The starting design was an antibody Fv set against the ribonuclease P protein component of Acholeplasma. None of the structures or outcomes here was tested experimentally; all are model predictions.

Target: MKRVYSIKSKNELDLVFKEKKSVGNGYFVIYFIPHETPHFKYAISIGKKFGNAVERNQAKRRLRYIVSNYSNYINPKYRFVIVVRPQSNLLPYDLIKENITKLLIKAKLIEKEAQN

Starting design: VH: DVQLQESGPSLVKPSQTLSLTCSVTGDSTKYLGVSWIRKFPGNRLEYMGYVSYTDETGYNPSLKSRISITRDTSKNQYYLDLNSVTTEDTATYYCANATLEYWGQGTLVTVSA VL: DIVLTQSPATLSVTPGNSVSLSCRASQSISSHLHWYQQKSHESPRLLIKYASTLESGIPSRFRGRGRGTRFRLSINSVETEDFGMYFCQQSDDENFTFGGGTKLEIK

Predicted structure:
């Protein structure tokens, strides 16, 4: 995923969490905030309870790939953080994609028509 | 709906600072980000940069040493400052929302001795 | 920088006929390509976002297509109000760039 789409600073991340708008399930939570910039931005948050560094990096790569496939459909007037819960470590890719897609739609970060 | 309008001097001398104001009216301005764009003689458009409602900025690398985009939250106004102008900075200047969906009417600035 | 090359530079058309305008990117920009119309003494007006999504309030005779490096704007049955300049713009990079424009003129 391009660096231009990444939330880099702690202050920016804290703003997203401070808004307290979220959707989630037992595997993932997506926090989001209105924030109009030229592009949408996002971050992925994974704690050490999820797994080791290799497992966390693999999960990040999978999630970045999923988000990149929706980049044309993501509302640029929002920022969001995907929080990865430890339970998701055992999910195969297809179920990760299904869960993230449902949450993106529920948060109205993408339209239902964007589902592939 | 949001309306944007540019204002400022139409003539600036070389080496001076070009300063423009974008005044924003309407509803739904709470999270607004504003971009500045210019159109040179000959119809070439150039993106200059933006400022967000949290004062986050991003600038065109070709302008980075000379440009400042700021805002005044109390007045719902956004500002463009371009330092050390030359005749090559003569253009029509526009403000728009950050994703360029809606634009002001534009203001022609001529840089001439 | 991502360079956008528009062709033709000028396109003459009789009202009622259909036209197609091209925009080519120097590298893949996925579908992050937008189309604007600018008439004399007016500001740019967004027509198409993300290659193919029609902006609200834009007549359905405008259509966008493309992905990667090659994009087209089609105007079906050109009306007299459609004459003016057309620009493509990429948003694949935060440093937005524009094409050089296509002038659509009568006959």
């Amino acid at each position: 995923m391009k660096r231009v789409y990444s939330i880099k600073s702690k202050n920016e991340l804290d703003l997203v969490f401070k808004e307290k708008k979220s959707v989630g399930n037992g595997y993932f939570v997506i926090y989001f905030i209105p924030h109009e910039t030229p592009h949408f931005k996002y971050a992925i948050s994974i704690g050490k309870k999820f797994g080791n560094a290799v497992e966390r990096n693999q999960a990040k790569r999978r999630l970045r790939y999923i988000v990149s496939n929706y980049s044309n459909y993501i509302n640029p007037k929002y920022r969001f953080v995907i929080v990865v819960r430890p339970q998701s470590n055992l999910l195969p890719y297809d179920l990760i994609k299904e869960n993230i897609t449902k949450l993106l739609i529920k948060a109205k970060l993408i339209e239902k028509e964007a589902q592939n | 709906d949001v309306q944007l309008q540019e204002s400022g001097p139409s003539l600036v001398k070389p080496s001076q600072t070009l300063s423009l104001t974008c005044s924003v009216t309407g509803d739904s301005t709470k999270y607004l980000g504003v971009s500045w764009i210019r159109k040179f003689p000959g119809n070439r458009l150039e993106y200059m940069g933006y400022v967000s409602y949290t004062d986050e900025t991003g600038y065109n690398p070709s302008l980075k040493s000379r440009i400042s985009i700021t805002r005044d939250t109390s007045k719902n106004q956004y500002y463009l400052d371009l330092n050390s102008v030359t005749t090559e900075d003569t253009a029509t200047y526009y403000c728009a929302n950050a994703t360029l969906e809606y634009w002001g009417q534009g203001t022609l600035v001529t840089v001439s001795a | 920088d991502i360079v956008l090359t528009q062709s033709p530079a000028t396109l003459s058309v009789t009202p009622g006929n259909s036209v197609s305008l091209s925009c080519r990117a120097s590298q893949s920009i996925s579908s992050h390509l937008h189309w604007y119309q600018q008439k004399s003494h007016e500001s740019p007006r967004l027509l198409i976002k993300y290659a193919s999504t029609l902006e609200s309030g834009i007549p359905s005779r405008f259509r966008g297509r493309g992905r990667g490096t090659r994009f087209r704007l089609s105007i079906n049955s050109v009306e007299t109000e459609d004459f003016g300049m057309y620009f493509c713009q990429q948003s694949d990079d935060e440093n937005f760039t524009f094409g050089g424009g296509t002038k659509l003129e009568i006959k």

Binder residues carry H: (heavy) or L: (light) and are numbered sequentially along each chain; unprefixed residues belong to the target. The heavy chain lay along P34 to P38 and formed salt bridges to K41, K77 and R79. The light chain touched P38, K41, the helix residues S71 and N72, and the N-terminal K2 and V4. This design was the first incumbent, the best so far, on which each trial was built and against which it was judged.

## Trial 1

The swap under evaluation was L:Y50D, and the result was predicted to bind far more loosely. This CDR-L2 tyrosine had rested against N72, and without it no reliable pose emerged. A short, charged aspartate probably could not replace the ring's broad surface.

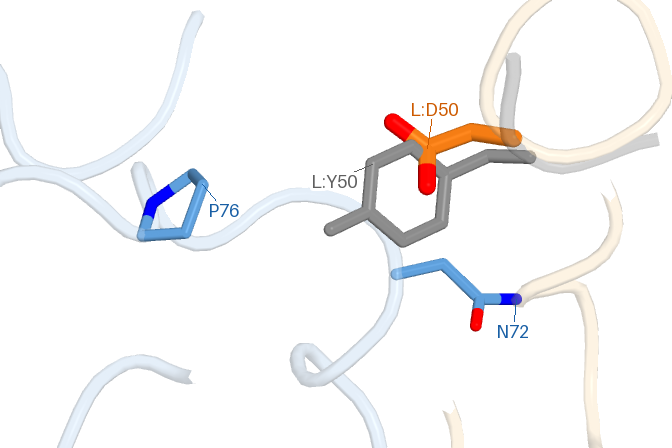
L:Y50D overlaid on the earlier pose near N72 and P76, with the old side chain gray, the new one orange and target residues blue. Dashes in these pictures mark polar contacts in a single prediction; the text goes by what most predictions agree on, which may be fewer bonds.

## Trial 2

After H:L32F, H:G33D and H:Y53I, predicted affinity was greatly reduced, and the pose became uncertain. In CDR-H1, H:L32 had grazed E36 and H:G33 had hydrogen-bonded to it through the backbone; H:Y53 in CDR-H2 had engaged P34 and H35. An aspartate beside E36 might be repelled, but no swap was isolated.

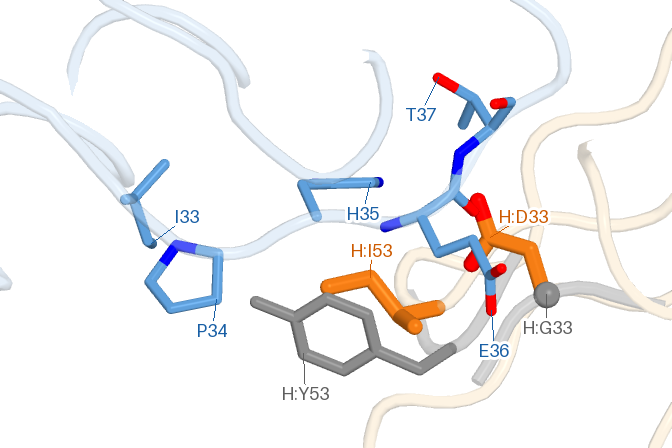
H:Y53I and H:G33D overlaid on the earlier pose, beside I33 to T37.

## Trial 3

H:A98G likely disfavored complex formation strongly, leaving no dependable pose. The CDR-H3 alanine had nestled against E36, T37 and P38. Only a methyl group was removed, so it presumably filled a snug space or steadied the loop.

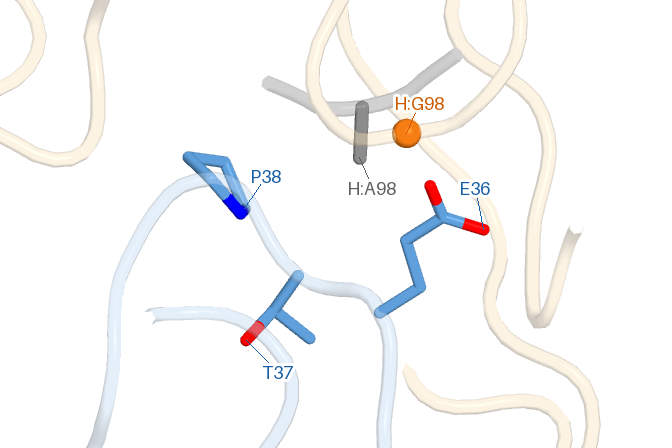
H:A98G with E36, T37 and P38.

## Trial 4

With L:S91G, computed affinity went up, and the variant became the incumbent. This CDR-L3 position only brushed H39 before and after, so contacts did not explain the gain. Glycine may have given the loop room or freedom to settle.

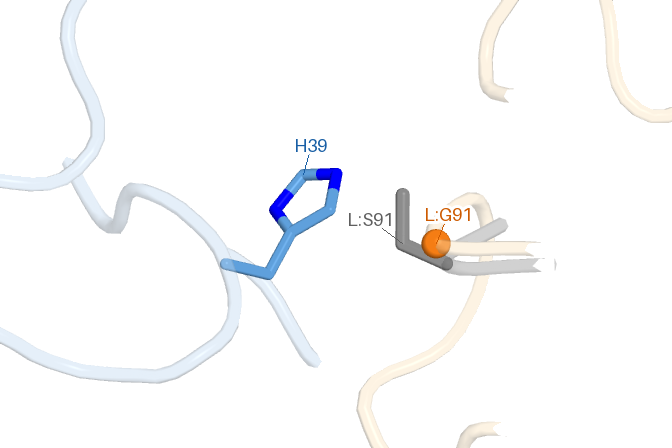
L:S91G beside H39.

## Trial 5

H:T29S, H:Y102D and L:D93G were evaluated together and gave a tighter predicted binder, so all were kept. The heavy positions, in CDR-H1 and CDR-H3, had no lasting target contact. In CDR-L3, position 93 traded a glancing touch on K2 for a backbone hydrogen bond to H39.

That bond may have helped, though credit could not be assigned. The gain came despite lost hydrogen bonds from H:T99 to E36 and L:D92 to Y5, and lost packing of L:S31 on N72.

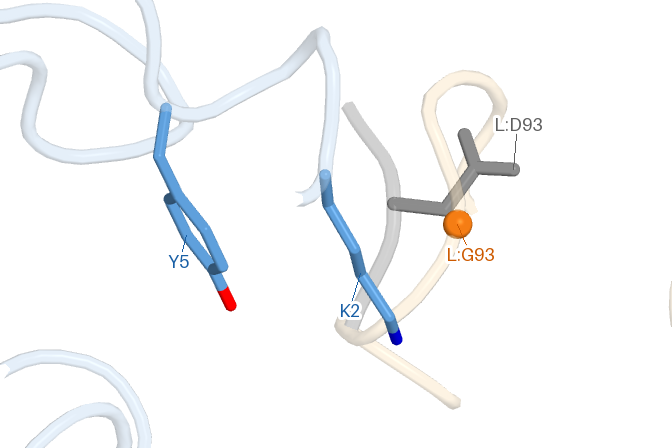
L:D93G with K2 and Y5.

## Trial 6

After H:Y31M, modelled affinity was reduced. Like the CDR-H1 tyrosine, methionine lay against P34 and kept the backbone bond with E36. The contacts gave no explanation, although a flat ring may suit proline better than a flexible chain does.

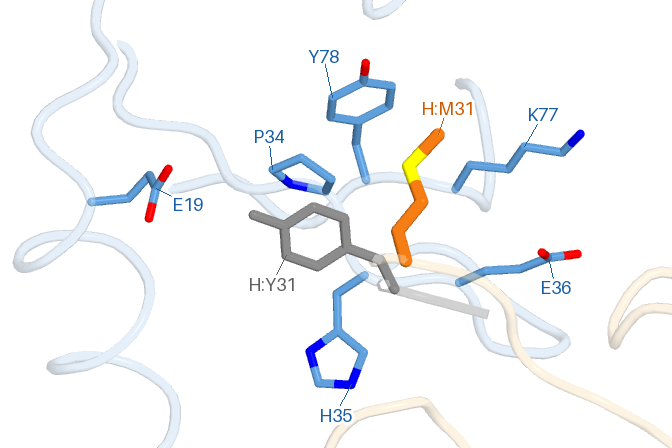
H:Y31M near P34, H35, E36 and K77.

## Trial 7

H:S35D, H:E101Q and L:F96G likely made complex formation far less favorable, and no convincing pose was found. H:S35 in CDR-H1 had skimmed P38, H:E101 in CDR-H3 had paired with K77, and L:F96 in CDR-L3 had covered P38 and H39. Losing the charge pair, losing the ring or putting an acid near P38 could each have mattered.

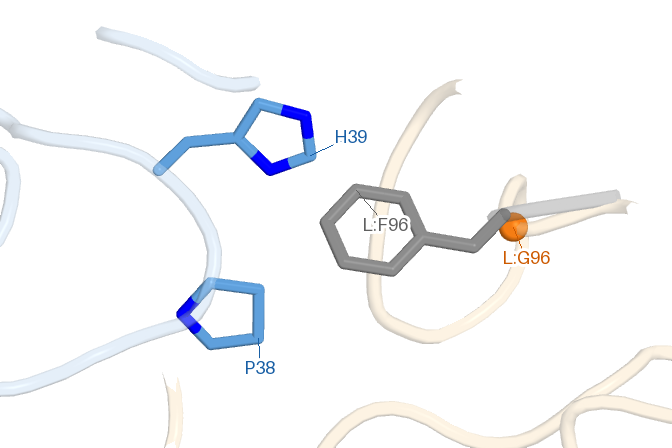
L:F96G overlaid on the earlier pose, by P38 and H39.

## Trial 8

With H:K30R, H:D55G and L:I29V, predicted affinity rose, and all were carried forward. These positions, in CDR-H1, CDR-H2 and CDR-L1, made no persistent target contact either way, so the effect was presumably indirect. H:A98 gained a backbone hydrogen bond to E36 while leaving P38, and L:D92 gained packing on K2 and a hydrogen bond to Y5.

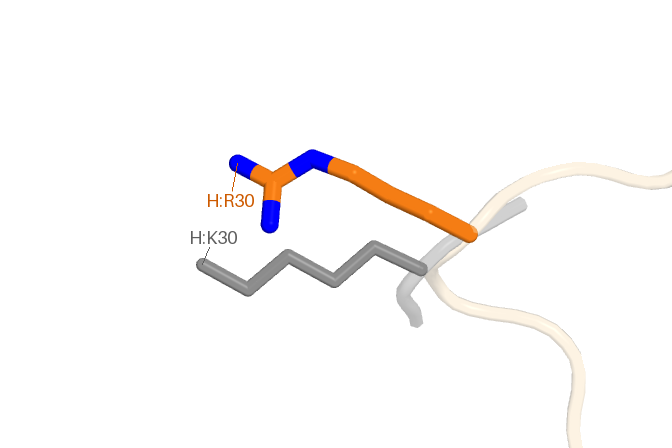
H:K30R, with no target residue close enough to draw.

## Trial 9

H:Y53I, L:Y50S and L:F96W were assessed next, and the product was a much looser binder in the model. Isoleucine still met H35, but serine hardly reached N72, and tryptophan kept P38 while losing H39. Hydrogen bonds from H:A98 to E36, L:G91 to H39 and L:D92 to Y5 also vanished, suggesting that the altered shapes unsettled the wider fit.

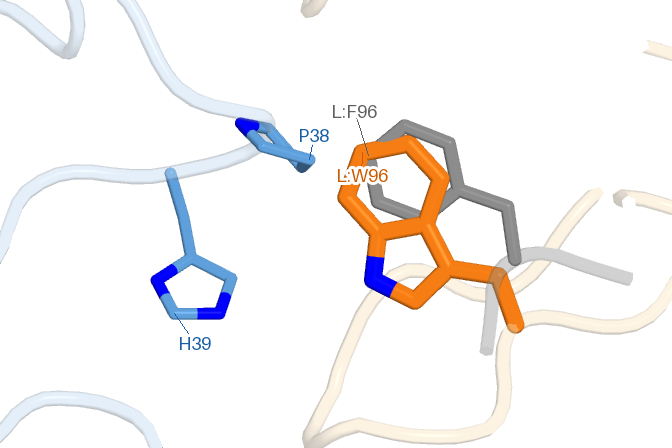
L:F96W with P38 and H39.

## Trial 10

After H:Y50F, H:T54A and L:G91Q, expected affinity was sharply reduced. In CDR-H2, phenylalanine retained the packing on T37 and P38, while alanine exchanged packing on H35 for a backbone bond. Glutamine kept the H39 bond and added one to the P38 backbone. These new bonds apparently did not compensate, and those from H:A98 to E36 and L:D92 to Y5 were lost.

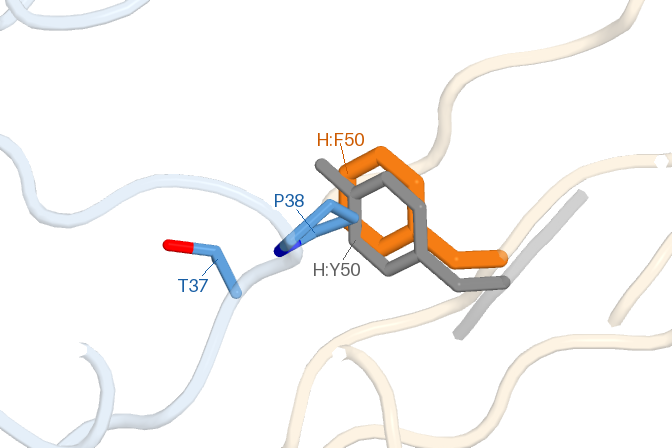
H:Y50F against T37 and P38.

## Trial 11

H:G33R, H:T54E and L:G91K likely weighed heavily against complex formation, and the model found no trustworthy pose. The glycines had made backbone bonds to E36 and H39, and the threonine had leaned on H35. Long, charged side chains plausibly crowded places where the two backbones ran close.

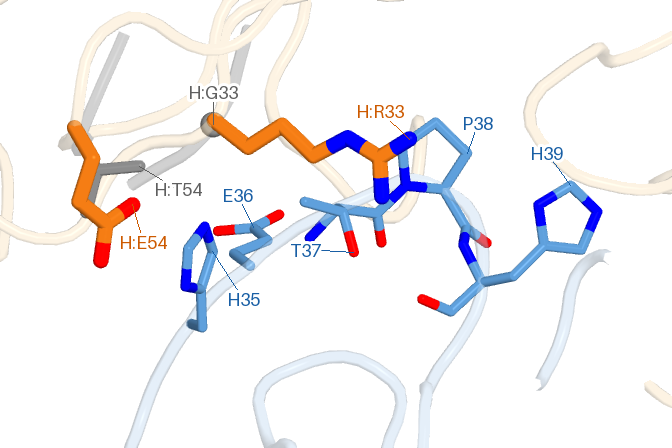
H:T54E and H:G33R overlaid on the earlier pose, along H35 to H39.

## Trial 12

With H:L32N, H:E56L and L:G93S, computed affinity fell steeply and the pose was unresolved. H:L32 had been marginal at E36, whereas L:G93 had bonded to H39. H:E56 in CDR-H2 sat near the like-charged E12 but paired with R79. Leucine would remove both repulsion and salt bridge, though its share of the loss was unknown.

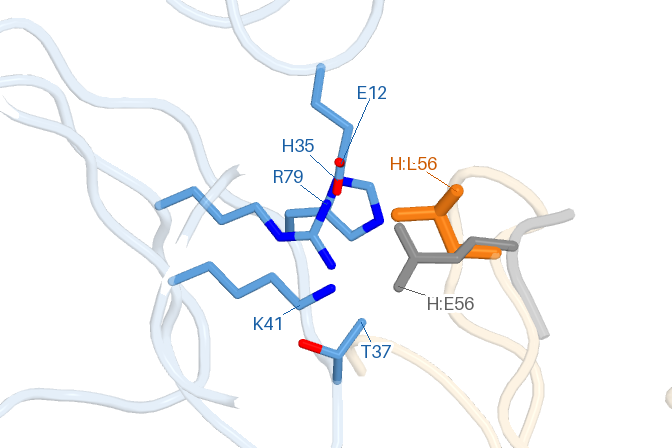
H:E56L overlaid on the earlier pose, near E12, K41 and R79.

## Trial 13

The combination tested was H:T54Q, L:S30T and L:D92E, and it was predicted to bind more loosely. Glutamine still lay on H35, while position 30 in CDR-L1 lost its faint touch on S71. Glutamate in CDR-L3 kept the charge but gave up the K2 salt bridge and Y5 bond, perhaps because of its extra length. The contacts of H:Y53 with H35 and H:E101 with K77 also went, as did the H:A98 bond to E36.

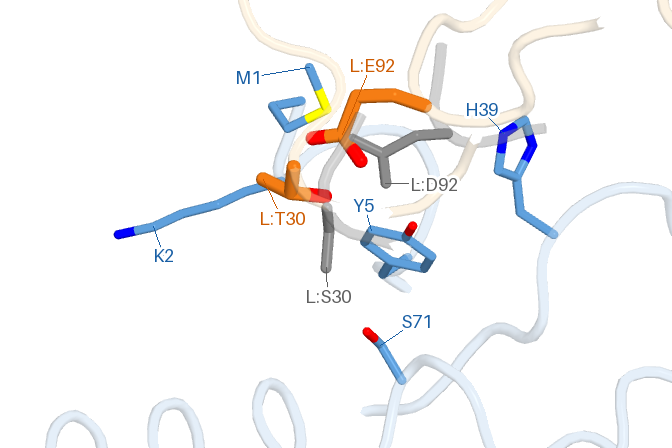
L:D92E and L:S30T with K2, Y5, H39 and S71.

## Trial 14

After L:Q27H, L:H32P and L:F96Y, predicted affinity was much lower. In CDR-L1, position 27 lost a slight contact with K2. L:H32 had packed against Y5 and S71 and hydrogen-bonded to S71; proline, which cannot donate such a bond, lay against N72 instead. Tyrosine at 96 bonded to the P38 backbone but left H39, and the H:A98 and L:G91 backbone bonds disappeared.

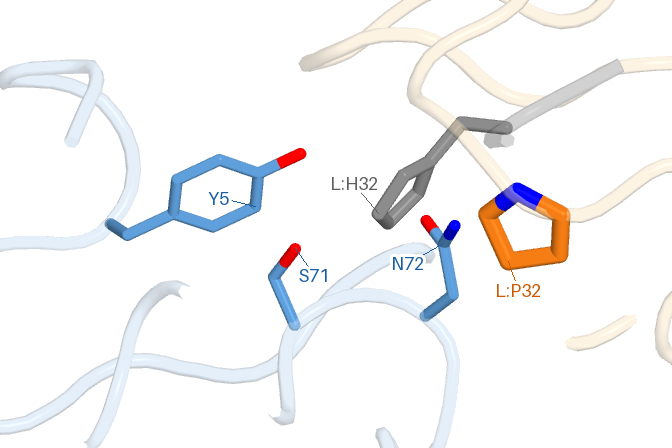
L:H32P with Y5, S71 and N72.

## Trial 15

H:Y50F, L:S31K and L:Y50F likely disfavored complex formation. All three positions kept their packing, the first on T37 and P38, and both the CDR-L1 lysine and the light-chain phenylalanine on N72. Yet the bonds from H:A98 to E36 and L:D92 to Y5 were lost again, so even conservative changes may have shifted the seating.

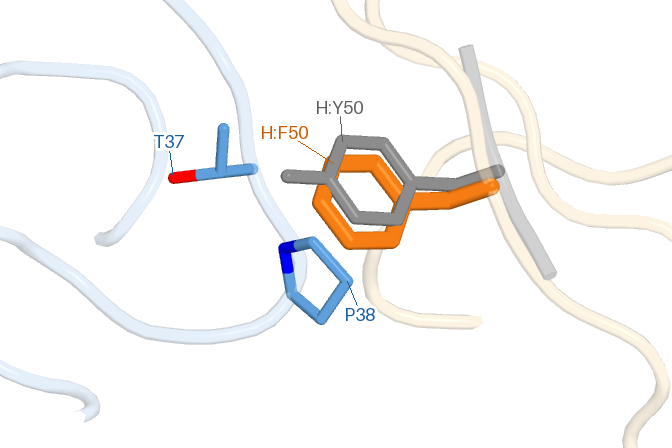
H:Y50F beside T37 and P38.

## Trial 16

With H:N97H, H:T99F and L:D92W, modelled affinity dropped far, and no credible pose remained. In CDR-H3, H:N97 had hydrogen-bonded to E36 and H:T99 had fitted against P38 and P76; L:D92 had held K2 and Y5. Rings were probably too bulky for at least one of these sites.

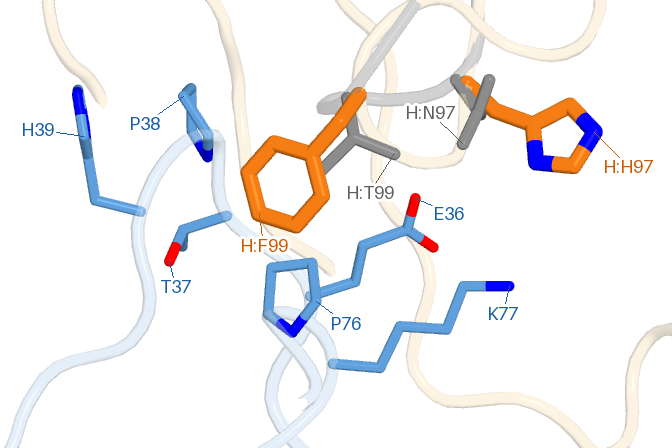
H:T99F and H:N97H overlaid on the earlier pose, near E36, P38 and P76.

## Trial 17

H:Y53L, L:H32S and L:Y50L were examined together, and the variant was predicted to be a far weaker binder, without a settled pose. Each swap removed a ring, respectively from H35, from Y5 and S71, and from N72. This fitted a preference for flat side chains there, without showing which mattered most.

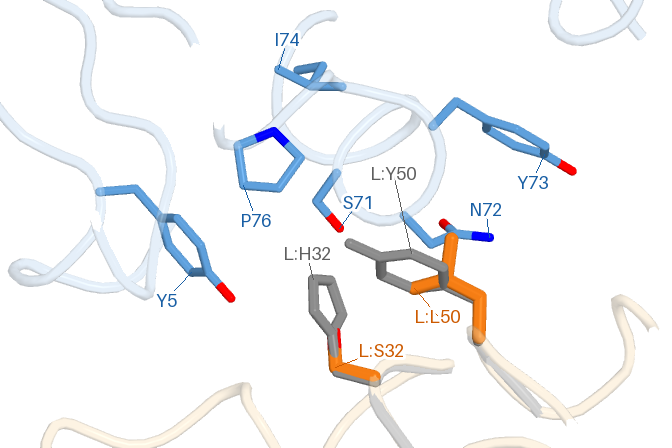
L:H32S and L:Y50L overlaid on the earlier pose, near Y5, S71 and N72.

## Trial 18

After H:Y31L, H:L32M and L:D92E, computed affinity was greatly reduced. Leucine stayed on P34 but lost the backbone bond with E36, and methionine remained marginal there. This time glutamate kept the K2 salt bridge, though again not the Y5 bond. H:A98 also lost its bond to E36, so a looser hold on that residue may have contributed.

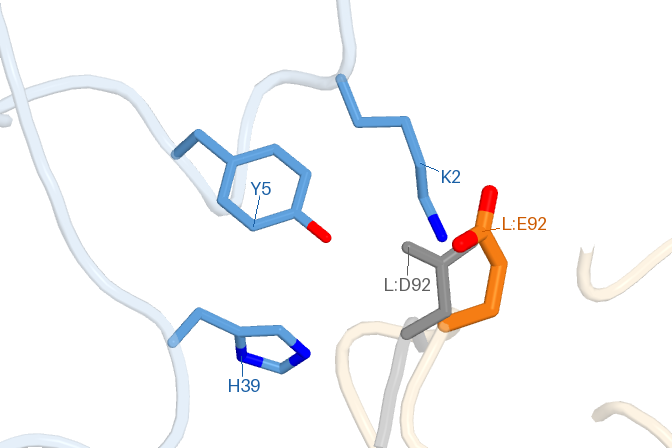
L:D92E with K2, Y5 and H39.

## What the predictions favored

The best design came from trial 8 and was predicted to bind far better than the start, in a confident pose. It carried H:T29S, H:K30R, H:D55G, H:Y102D, L:I29V, L:S91G and L:D93G.

Final design: VH: DVQLQESGPSLVKPSQTLSLTCSVTGDSSRYLGVSWIRKFPGNRLEYMGYVSYTGETGYNPSLKSRISITRDTSKNQYYLDLNSVTTEDTATYYCANATLEDWGQGTLVTVSA VL: DIVLTQSPATLSVTPGNSVSLSCRASQSVSSHLHWYQQKSHESPRLLIKYASTLESGIPSRFRGRGRGTRFRLSINSVETEDFGMYFCQQGDGENFTFGGGTKLEIK

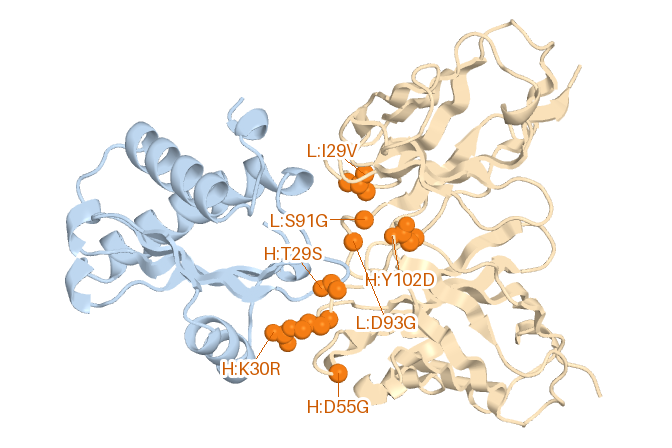
The final complex, with the target pale blue, the binder pale orange and side chains that differ from the start as orange spheres.

The predictions favored a close fit along P34 to H39, with compact residues making hydrogen bonds: H:G33, H:N97 and H:A98 to E36, and L:G91 and L:G93 to H39. Rings supplied much of the packing: H:Y31 on P34, H:Y53 on H35, H:Y50 and L:F96 on P38, L:H32 on Y5 and S71, and L:Y50 on N72. Acids met the surrounding bases, with H:E56 at R79, H:E101 at K77 and the shorter L:D92 at K2.

Single swaps gave the firmest support, favoring tyrosine at H:31 and L:50, alanine at H:98 and glycine at L:91. Combined swaps argued more tentatively against adding bulk near the central loop, stripping out rings, or neutralizing or lengthening the acids. The modelled gains came from leaving the main packing residues in place, placing glycines in CDR-L3 and adjusting positions just outside the interface.